Substitutions in a nanobody against Paenibacillus RNA polymerase

The target is RNA polymerase from Paenibacillus, possibly a single domain of it: MEWNEEVIRAQQGDQQAFTKLIHRLDMNLYRLARSILRNDEDCADAIQETIVKAYLSLAQLRQPKAFKSWIYRILINECYATLRRQERVVSTGEEISIADVHNYYERVDLLEVVDQLDQELRAAVILYYFEDIAVRDIAKLLAISPGTVKSRLYRARAILAAKLELETDGGIRYE

The starting nanobody, numbered sequentially rather than by an antibody scheme, is: DVQLVESGGGLVQPGGSLRLSCAASESIFKGSTMAWYRQGPGEQRELVAVIARTGSPYYADSVKGRFTISRDNAKNMVYLLMSNLRPEDTAVYYCNRFLGGPWGQGTQVTVSS

Backbone model:
């Protein structure tokens, strides 16, 4: 079923249509939340709040094809609200003490390495490489300049290359 | 299986108040965003209020300012305090997970003079 058709049905009150849209995005929402927040419980809370807010305001979305970026904006705002509630001190995106959660997947080390990036870099990488969102739209979503997005992607590329021992001959393309 | 029990409905005059209760099994309640829905005669079930597991409440525009949703996580209970009731609030009220099913029997609220 076409995304736009399902969004239009959900706008008309079809709860099953809305649920299908959310299920198709559940891993995307998780990856984006995890790129901003440090632990799975906070991510689950932010995603739940986002789904509720999206459901209640979906009728106000003017362009059905903008659904994905629209719900990502709600999620990003919710994630930052969570960070503000928890860390009123300037504790600064220090690194996270990782736990372990990840080795459940074993074979995909790229996501594990991306998870080790500083939050600002992770969000840019997830939006650009995993969600295939253009730099200019990422800039709008994150409320930063397109040049800052490019700078974050450049720095992230260097860190990822060093951690993965990837060759620069074309395994990953930037820009 | 019946794992949701709504109660507290009744007949009330316009302007009156009622408090609905929902007892949910732990398997439905724990970790979940919970909601109240209602269905009037011949109408589709509609969302009335939502409460996140963190306690953040959200309301449909038709009830905002008049209804209050709350939850007691220790007792697996969700409540809906309805104030300033109007005839159009007449419906069977159901509790469930947000966007969930299956449904309990609901509790009837009738507002008439």
């Amino acid at each position: 079923m076409e995304w736009n058709e399902e969004v239009i049905r959900a706008q008309q009150g079809d709860q099953q249509a809305f649920t299908k849209l959310i299920h198709r995005l559940d891993m995307n929402l998780y990856r984006l939340a995890r790129s901003i927040l440090r632990n799975d419980e906070d991510c689950a809370d932010a995603i739940q709040e986002t789904i509720v807010k999206a459901y209640l305001s979906l009728a106000q979305l003017r362009q059905p094809k903008a659904f994905k970026s629209w719900i990502y904006r709600i999620l990003i705002n919710e994630c930052y609200a969570t960070l503000r509630r928890q860390e009123r001190v300037v504790s600064t995106g220090e690194e996270i003490s990782i736990a372990d959660v990840h080795n459940y997947y074993e074979r995909v080390d790229l996501l594990e390495v991306v998870d080790q990036l500083d939050q600002e870099l992770r969000a840019a990488v997830i939006l650009y490489y995993f969600e295939d969102i253009a730099v200019r739209d990422i800039a709008k979503l994150l409320a930063i300049s397109p040049g800052t997005v490019k700078s974050r992607l450049y720095r992230a590329r260097a860190i990822l290359a060093a951690k993965l021992e990837l060759e620069t001959d074309g395994g990953i393309r930037y820009e | 299986d019946v794992q949701l029990v709504e109660s507290g409905g009744g007949l009330v005059q316009p302007g009156g108040s009622l408090r609905l209760s929902c007892a949910a099994s732990e398997s439905i309640f724990k970790g979940s965003t919970m909601a109240w829905y209602r269905q009037g005669p011949g109408e589709q079930r509609e969302l009335v209020a939502v409460i996140a597991r963190t306690g953040s409440p959200y309301y449909a525009d038709s009830v905002k300012g008049r209804f209050t949703i709350s939850r007691d996580n220790a007792k697996n209970m969700v409540y809906l305090l309805m104030s300033n009731l109007r005839p159009e609030d007449t419906a069977v009220y159901y509790c469930n997970r947000f966007l969930g099913g299956p449904w309990g029997q609901g509790t009837q609220v009738t507002v008439s003079s």

Every structure and binding outcome here is a computed prediction, and nothing has been measured.

Round 1 makes R53Y in the binder's CDR2, where the arginine forms salt bridges with target E41 and D45. The variant is a much poorer predicted binder than the starting design. It cannot be placed on the target with confidence, probably because a neutral ring cannot replace a positive charge facing this acidic patch.

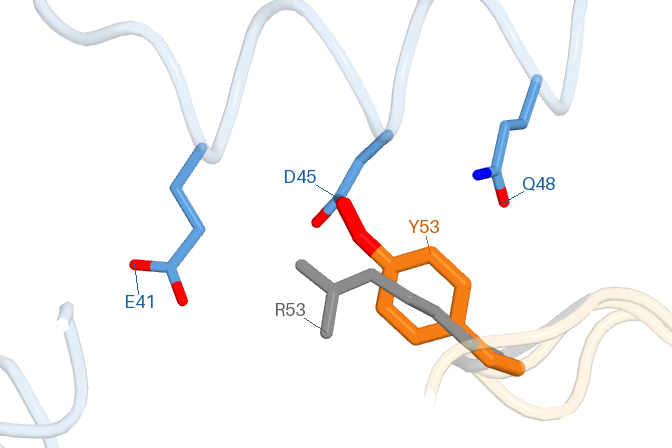
R53Y beside target E41, D45 and Q48, with the old side chain in gray, the new one in orange and target residues in blue. Here and below, any dashes link polar atoms that lie close in one sampled model; the description keeps to bonds found in a majority of the models.

Round 2 returns to the starting design for V50Y, at a CDR2 valine that rests against target V52. The result is a far poorer predicted binder, with no reliable binding arrangement. Valine against valine is a compact hydrophobic contact, and tyrosine may simply be too large for it.

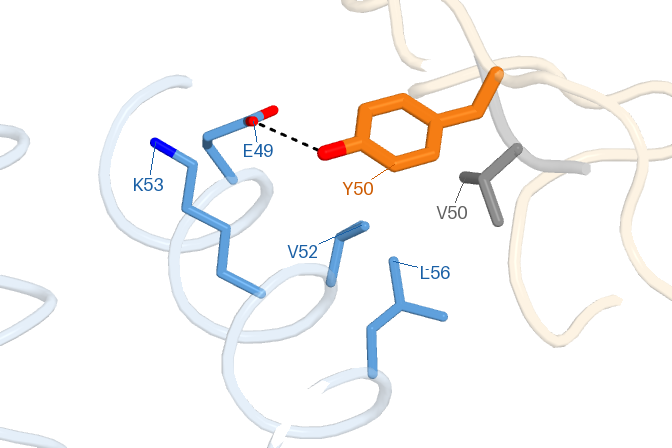
V50Y with target E49, V52, K53 and L56.

In round 3, F98G removes a CDR3 ring that lies against target I51, V52 and Y55. This too gives a much poorer predicted binder, and its position on the target is uncertain. Glycine has no side chain, so it presumably leaves this hydrophobic surface uncovered, and it may also loosen the loop.

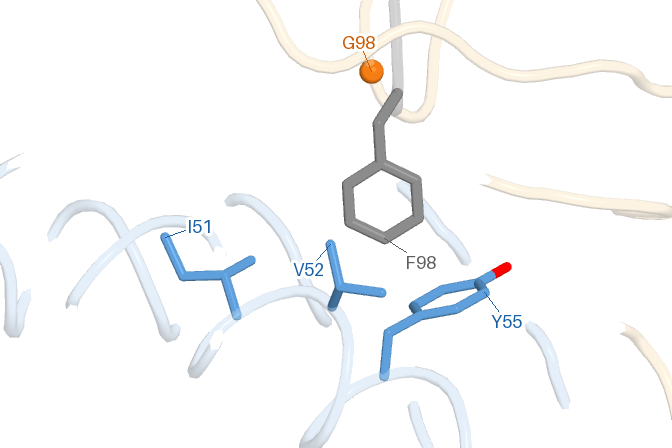
F98G, laid onto the earlier design's pose, with target I51, V52 and Y55.

Round 4 tests Y58E in CDR2. The tyrosine hydrogen-bonds to target E49 and lies across E49, V52, K53 and L56. The substitution yields a better predicted binder, which becomes the best design so far. The glutamate keeps contact with V52 and K53 and forms a salt bridge with the lysine. It also sits close to the like charge of E49, and binder T54 loses its contact with target D45 and its hydrogen bond to E49. An acidic side chain near K53 appears to be worth these costs.

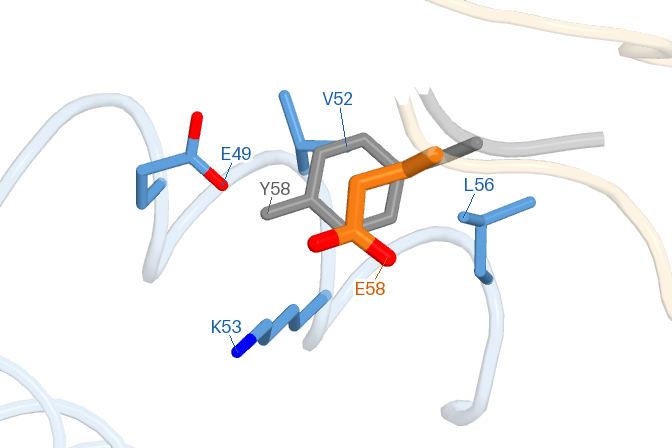
Y58E with target E49, V52, K53 and L56.

With Y58E carried forward, round 5 introduces L99Y in CDR3. The leucine nestles against target Q15, F18 and Y55, and its backbone hydrogen-bonds to Q15. Compared with the best design so far, this is a far poorer predicted binder. No dependable model of the complex emerges, which suggests that a long, flat ring fits badly where a branched aliphatic group sat.

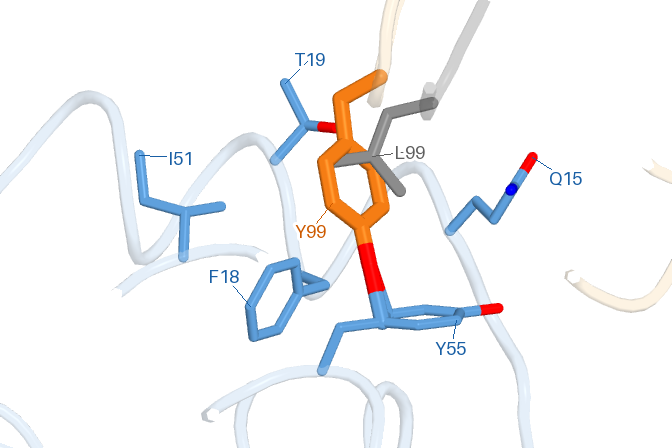
L99Y with target Q15, F18, T19, I51 and Y55.

Round 6, R53F, replaces the arginine paired with target E41 and D45. A much poorer predicted binder results, without a well-defined placement. Phenylalanine offers the carboxylates neither a charge nor a hydrogen bond, which is the likely cause.

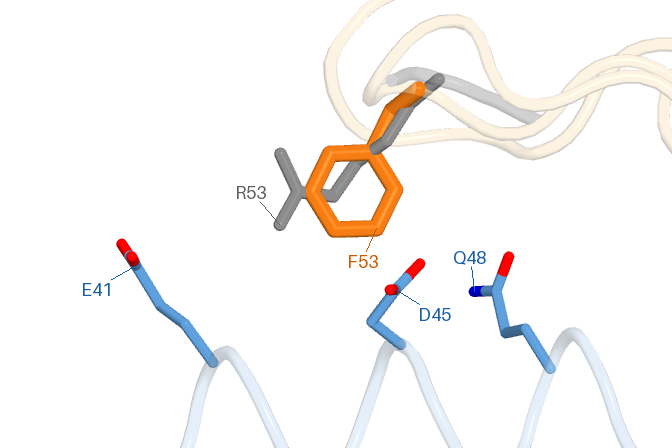
R53F with target E41, D45 and Q48.

Round 7 makes E58F, at the glutamate that touches target V52 and pairs with K53. The variant is a far poorer predicted binder. The ring contacts E49, V52 and K53, but the salt bridge is gone, as are the hydrogen bonds from binder T33 to target Q48 and from the binder L99 backbone to target Q15. A nonpolar ring seems ill suited to these charged neighbors, and the distant losses hint that the whole binder shifts.

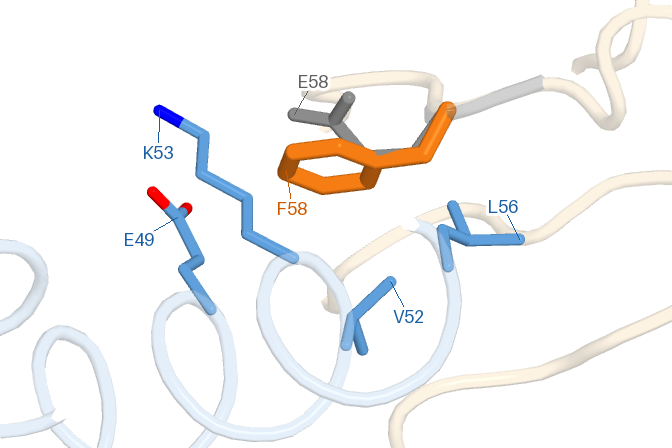
E58F with target E49, V52, K53 and L56.

Round 8 moves to CDR1 with T33Y. The threonine sits against target Q48 and hydrogen-bonds to it. With tyrosine, the design is a poorer predicted binder. The ring reaches Q48, E49 and V52, but the hydrogen bond to Q48 disappears, along with the one between the binder L99 backbone and target Q15. Broader contact apparently does not repay the loss of well-placed polar interactions.

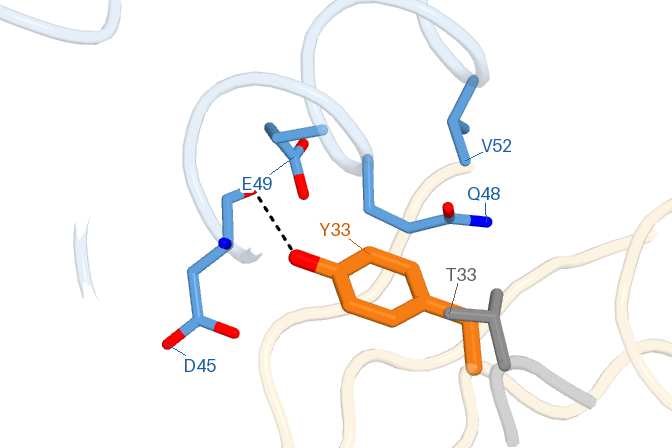
T33Y with target D45, Q48, E49 and V52.

In round 9, E58D shortens the acidic side chain that bridges to target K53. The variant is a comparable predicted binder, and E58 stays. Aspartate still touches V52 and K53 and remains near E49, but it forms no salt bridge. The benefit of an acid here may therefore come from general attraction to the lysine, or from shedding the bulky ring, more than from one exact ion pair.

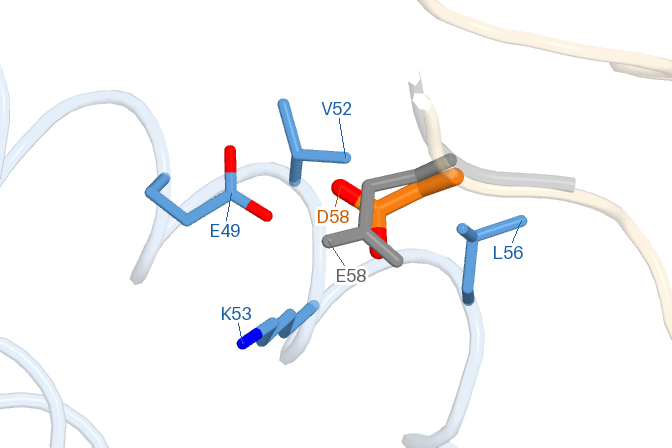
E58D with target E49, V52, K53 and L56.

Round 10 tests F98W, enlarging the ring that covers target I51, V52 and Y55. This makes a much poorer predicted binder, for which no trustworthy pose is found. Since glycine also fares badly, the site probably needs a hydrophobic group of about phenylalanine's size and shape.

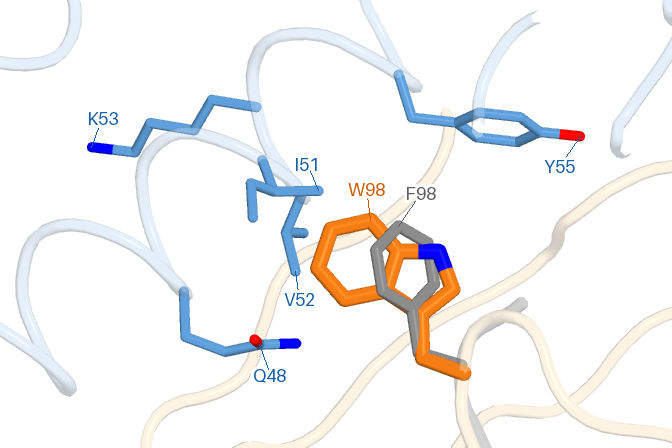
F98W, laid onto the earlier design's pose, with target Q48, I51, V52, K53 and Y55.

Round 11 makes T33D, at the threonine hydrogen-bonded to target Q48. The outcome is a poorer predicted binder. Aspartate only grazes Q48 and V52 and does not reproduce the bond. Taken with the tyrosine result, this suggests that threonine's particular geometry matters, and that being small and polar is not enough.

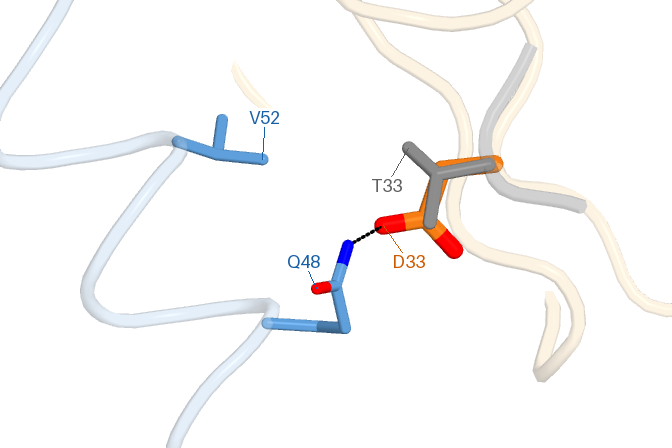
T33D with target Q48 and V52.

Round 12 introduces A52L in CDR2, where the alanine makes only glancing contact with target E49. The variant is a better predicted binder, so Y58E/A52L becomes the best design so far. The leucine lies against target Q48 and E49, and binder T54 regains contact with target D45. Glutamine and glutamate have methylene groups behind their polar tips, and leucine plausibly fills spare room against them.

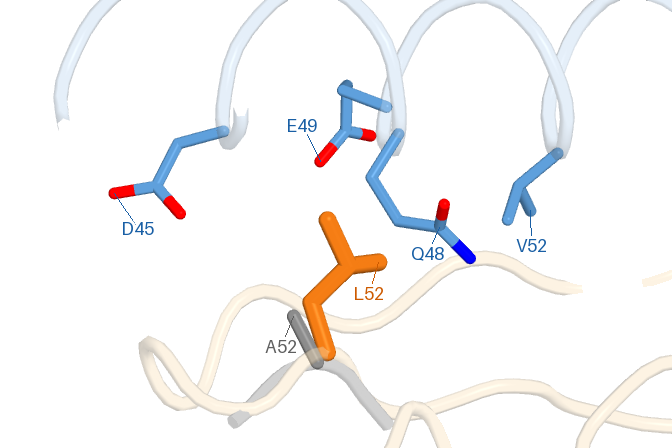
A52L with target D45, Q48, E49 and V52.

In round 13, Y59F removes the hydroxyl from a CDR2 tyrosine that just brushes target L56. As a predicted binder the design is essentially unchanged, and the substitution is not kept. Phenylalanine brushes L56 in the same way, while binder R53 loses its close packing against target E41 but retains the salt bridge. The hydroxyl seems to contribute little.

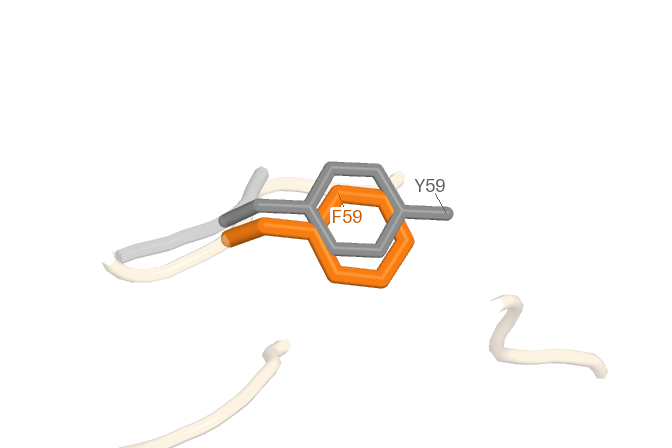
Y59F, with no target residue near enough to be drawn.

Round 14 tests S32N, at a CDR1 serine with no persistent target contact. The variant is neither a better nor a poorer predicted binder, and S32 stays. Asparagine finds no lasting partner either, which probably accounts for the indifference.

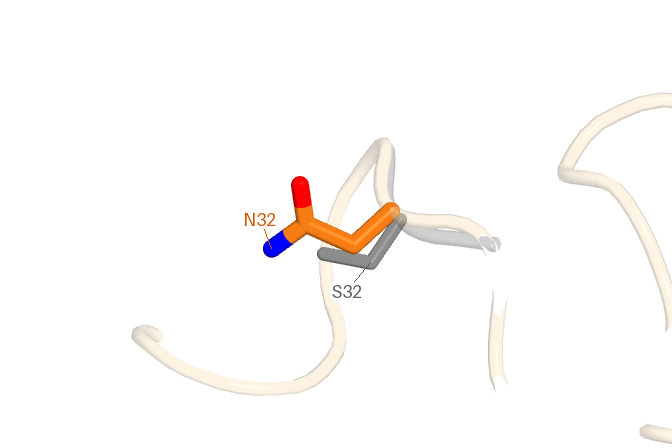
S32N, with no target residue close enough to appear.

Round 15 applies R53Y to the Y58E/A52L design, whose arginine rests on target E41 and forms salt bridges with E41 and D45. It is a poorer predicted binder than the best design so far, though the drop is smaller than in round 1. This time the tyrosine hydrogen-bonds to target D45 and the backbone of A44, and leans on Q48. Binder L52 gains contact with target V52, while binder T33 loses its packing against Q48. The two retained substitutions may help hold the complex together, but neutral hydrogen bonds still appear to fall short of charge pairing.

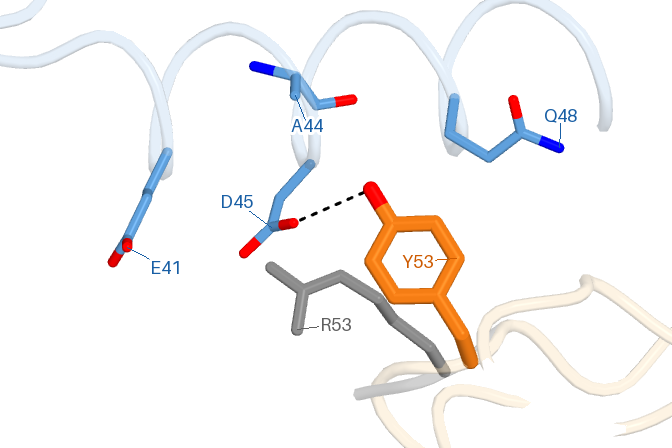
R53Y with target E41, A44, D45 and Q48.

Round 16 repeats L99Y, now on Y58E/A52L, where the leucine contacts target Q15, F18 and Y55. Once again the variant is a far poorer predicted binder. The tyrosine gives up those partners to touch I51 and hydrogen-bond to Q48. The binder F98 backbone gains a hydrogen bond to target Q15, but binder T33 loses both its bond and its packing with Q48. The ring thus seems to vacate the leucine's site and disturb a neighboring one.

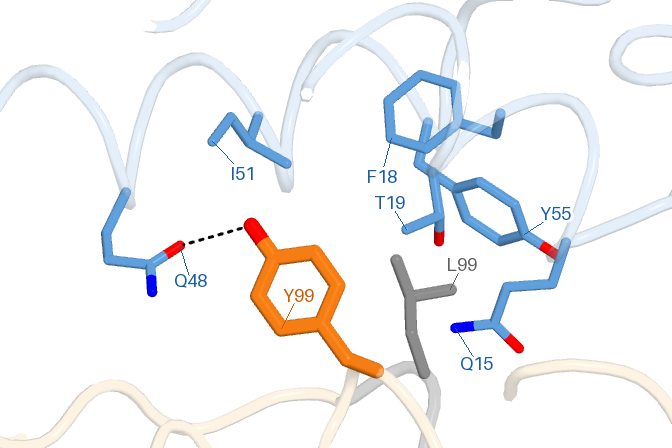
L99Y with target Q15, F18, T19, Q48, I51 and Y55.

Round 17 makes R53L, putting an aliphatic group in place of the arginine that engages target E41 and D45. A poorer predicted binder results. Leucine makes no consistent contact with the target, and binder T54 loses touch with D45. Every neutral replacement tried here does worse than arginine, which points to a need for its charge and reach.

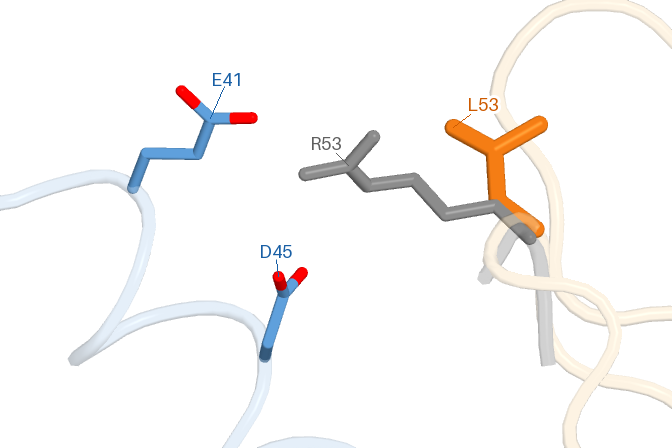
R53L with target E41 and D45.

The best design overall is Y58E/A52L, a far better predicted binder than the start, with a confidently modelled interface: DVQLVESGGGLVQPGGSLRLSCAASESIFKGSTMAWYRQGPGEQRELVAVILRTGSPEYADSVKGRFTISRDNAKNMVYLLMSNLRPEDTAVYYCNRFLGGPWGQGTQVTVSS

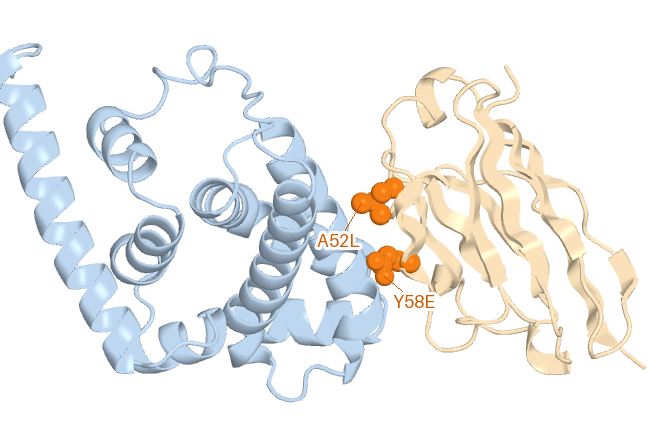
The final complex, with the target in pale blue, the binder in pale orange and the substituted side chains L52 and E58 as orange spheres.

The predictions favor a binder that matches this helical surface in both shape and charge. The hydrophobic part of the interface is carried by binder F98 on target I51, V52 and Y55, binder L99 on target Q15, F18 and Y55, and binder V50 on target V52. These sites appear to want a phenyl ring, a branched aliphatic chain and a small hydrophobic group, respectively. The polar part favors arginine at binder position 53 for target E41 and D45, threonine at 33 for target Q48, leucine over alanine at 52 against target Q48 and E49, and either glutamate or aspartate at 58 beside target K53. In the final model, binder L47 also rests on target Y55 and L56, and binder T54 on target D45, while binder S56 and D61 hydrogen-bond to target E49 and Q60, respectively, but no substitution tests these positions.

Conservative changes at binder positions 32 and 59 make little predicted difference. The predictions argue against a neutral residue at 53, tyrosine at 33, 50 or 99, aspartate at 33, an aromatic ring at 58, and either removing or enlarging the ring at 98.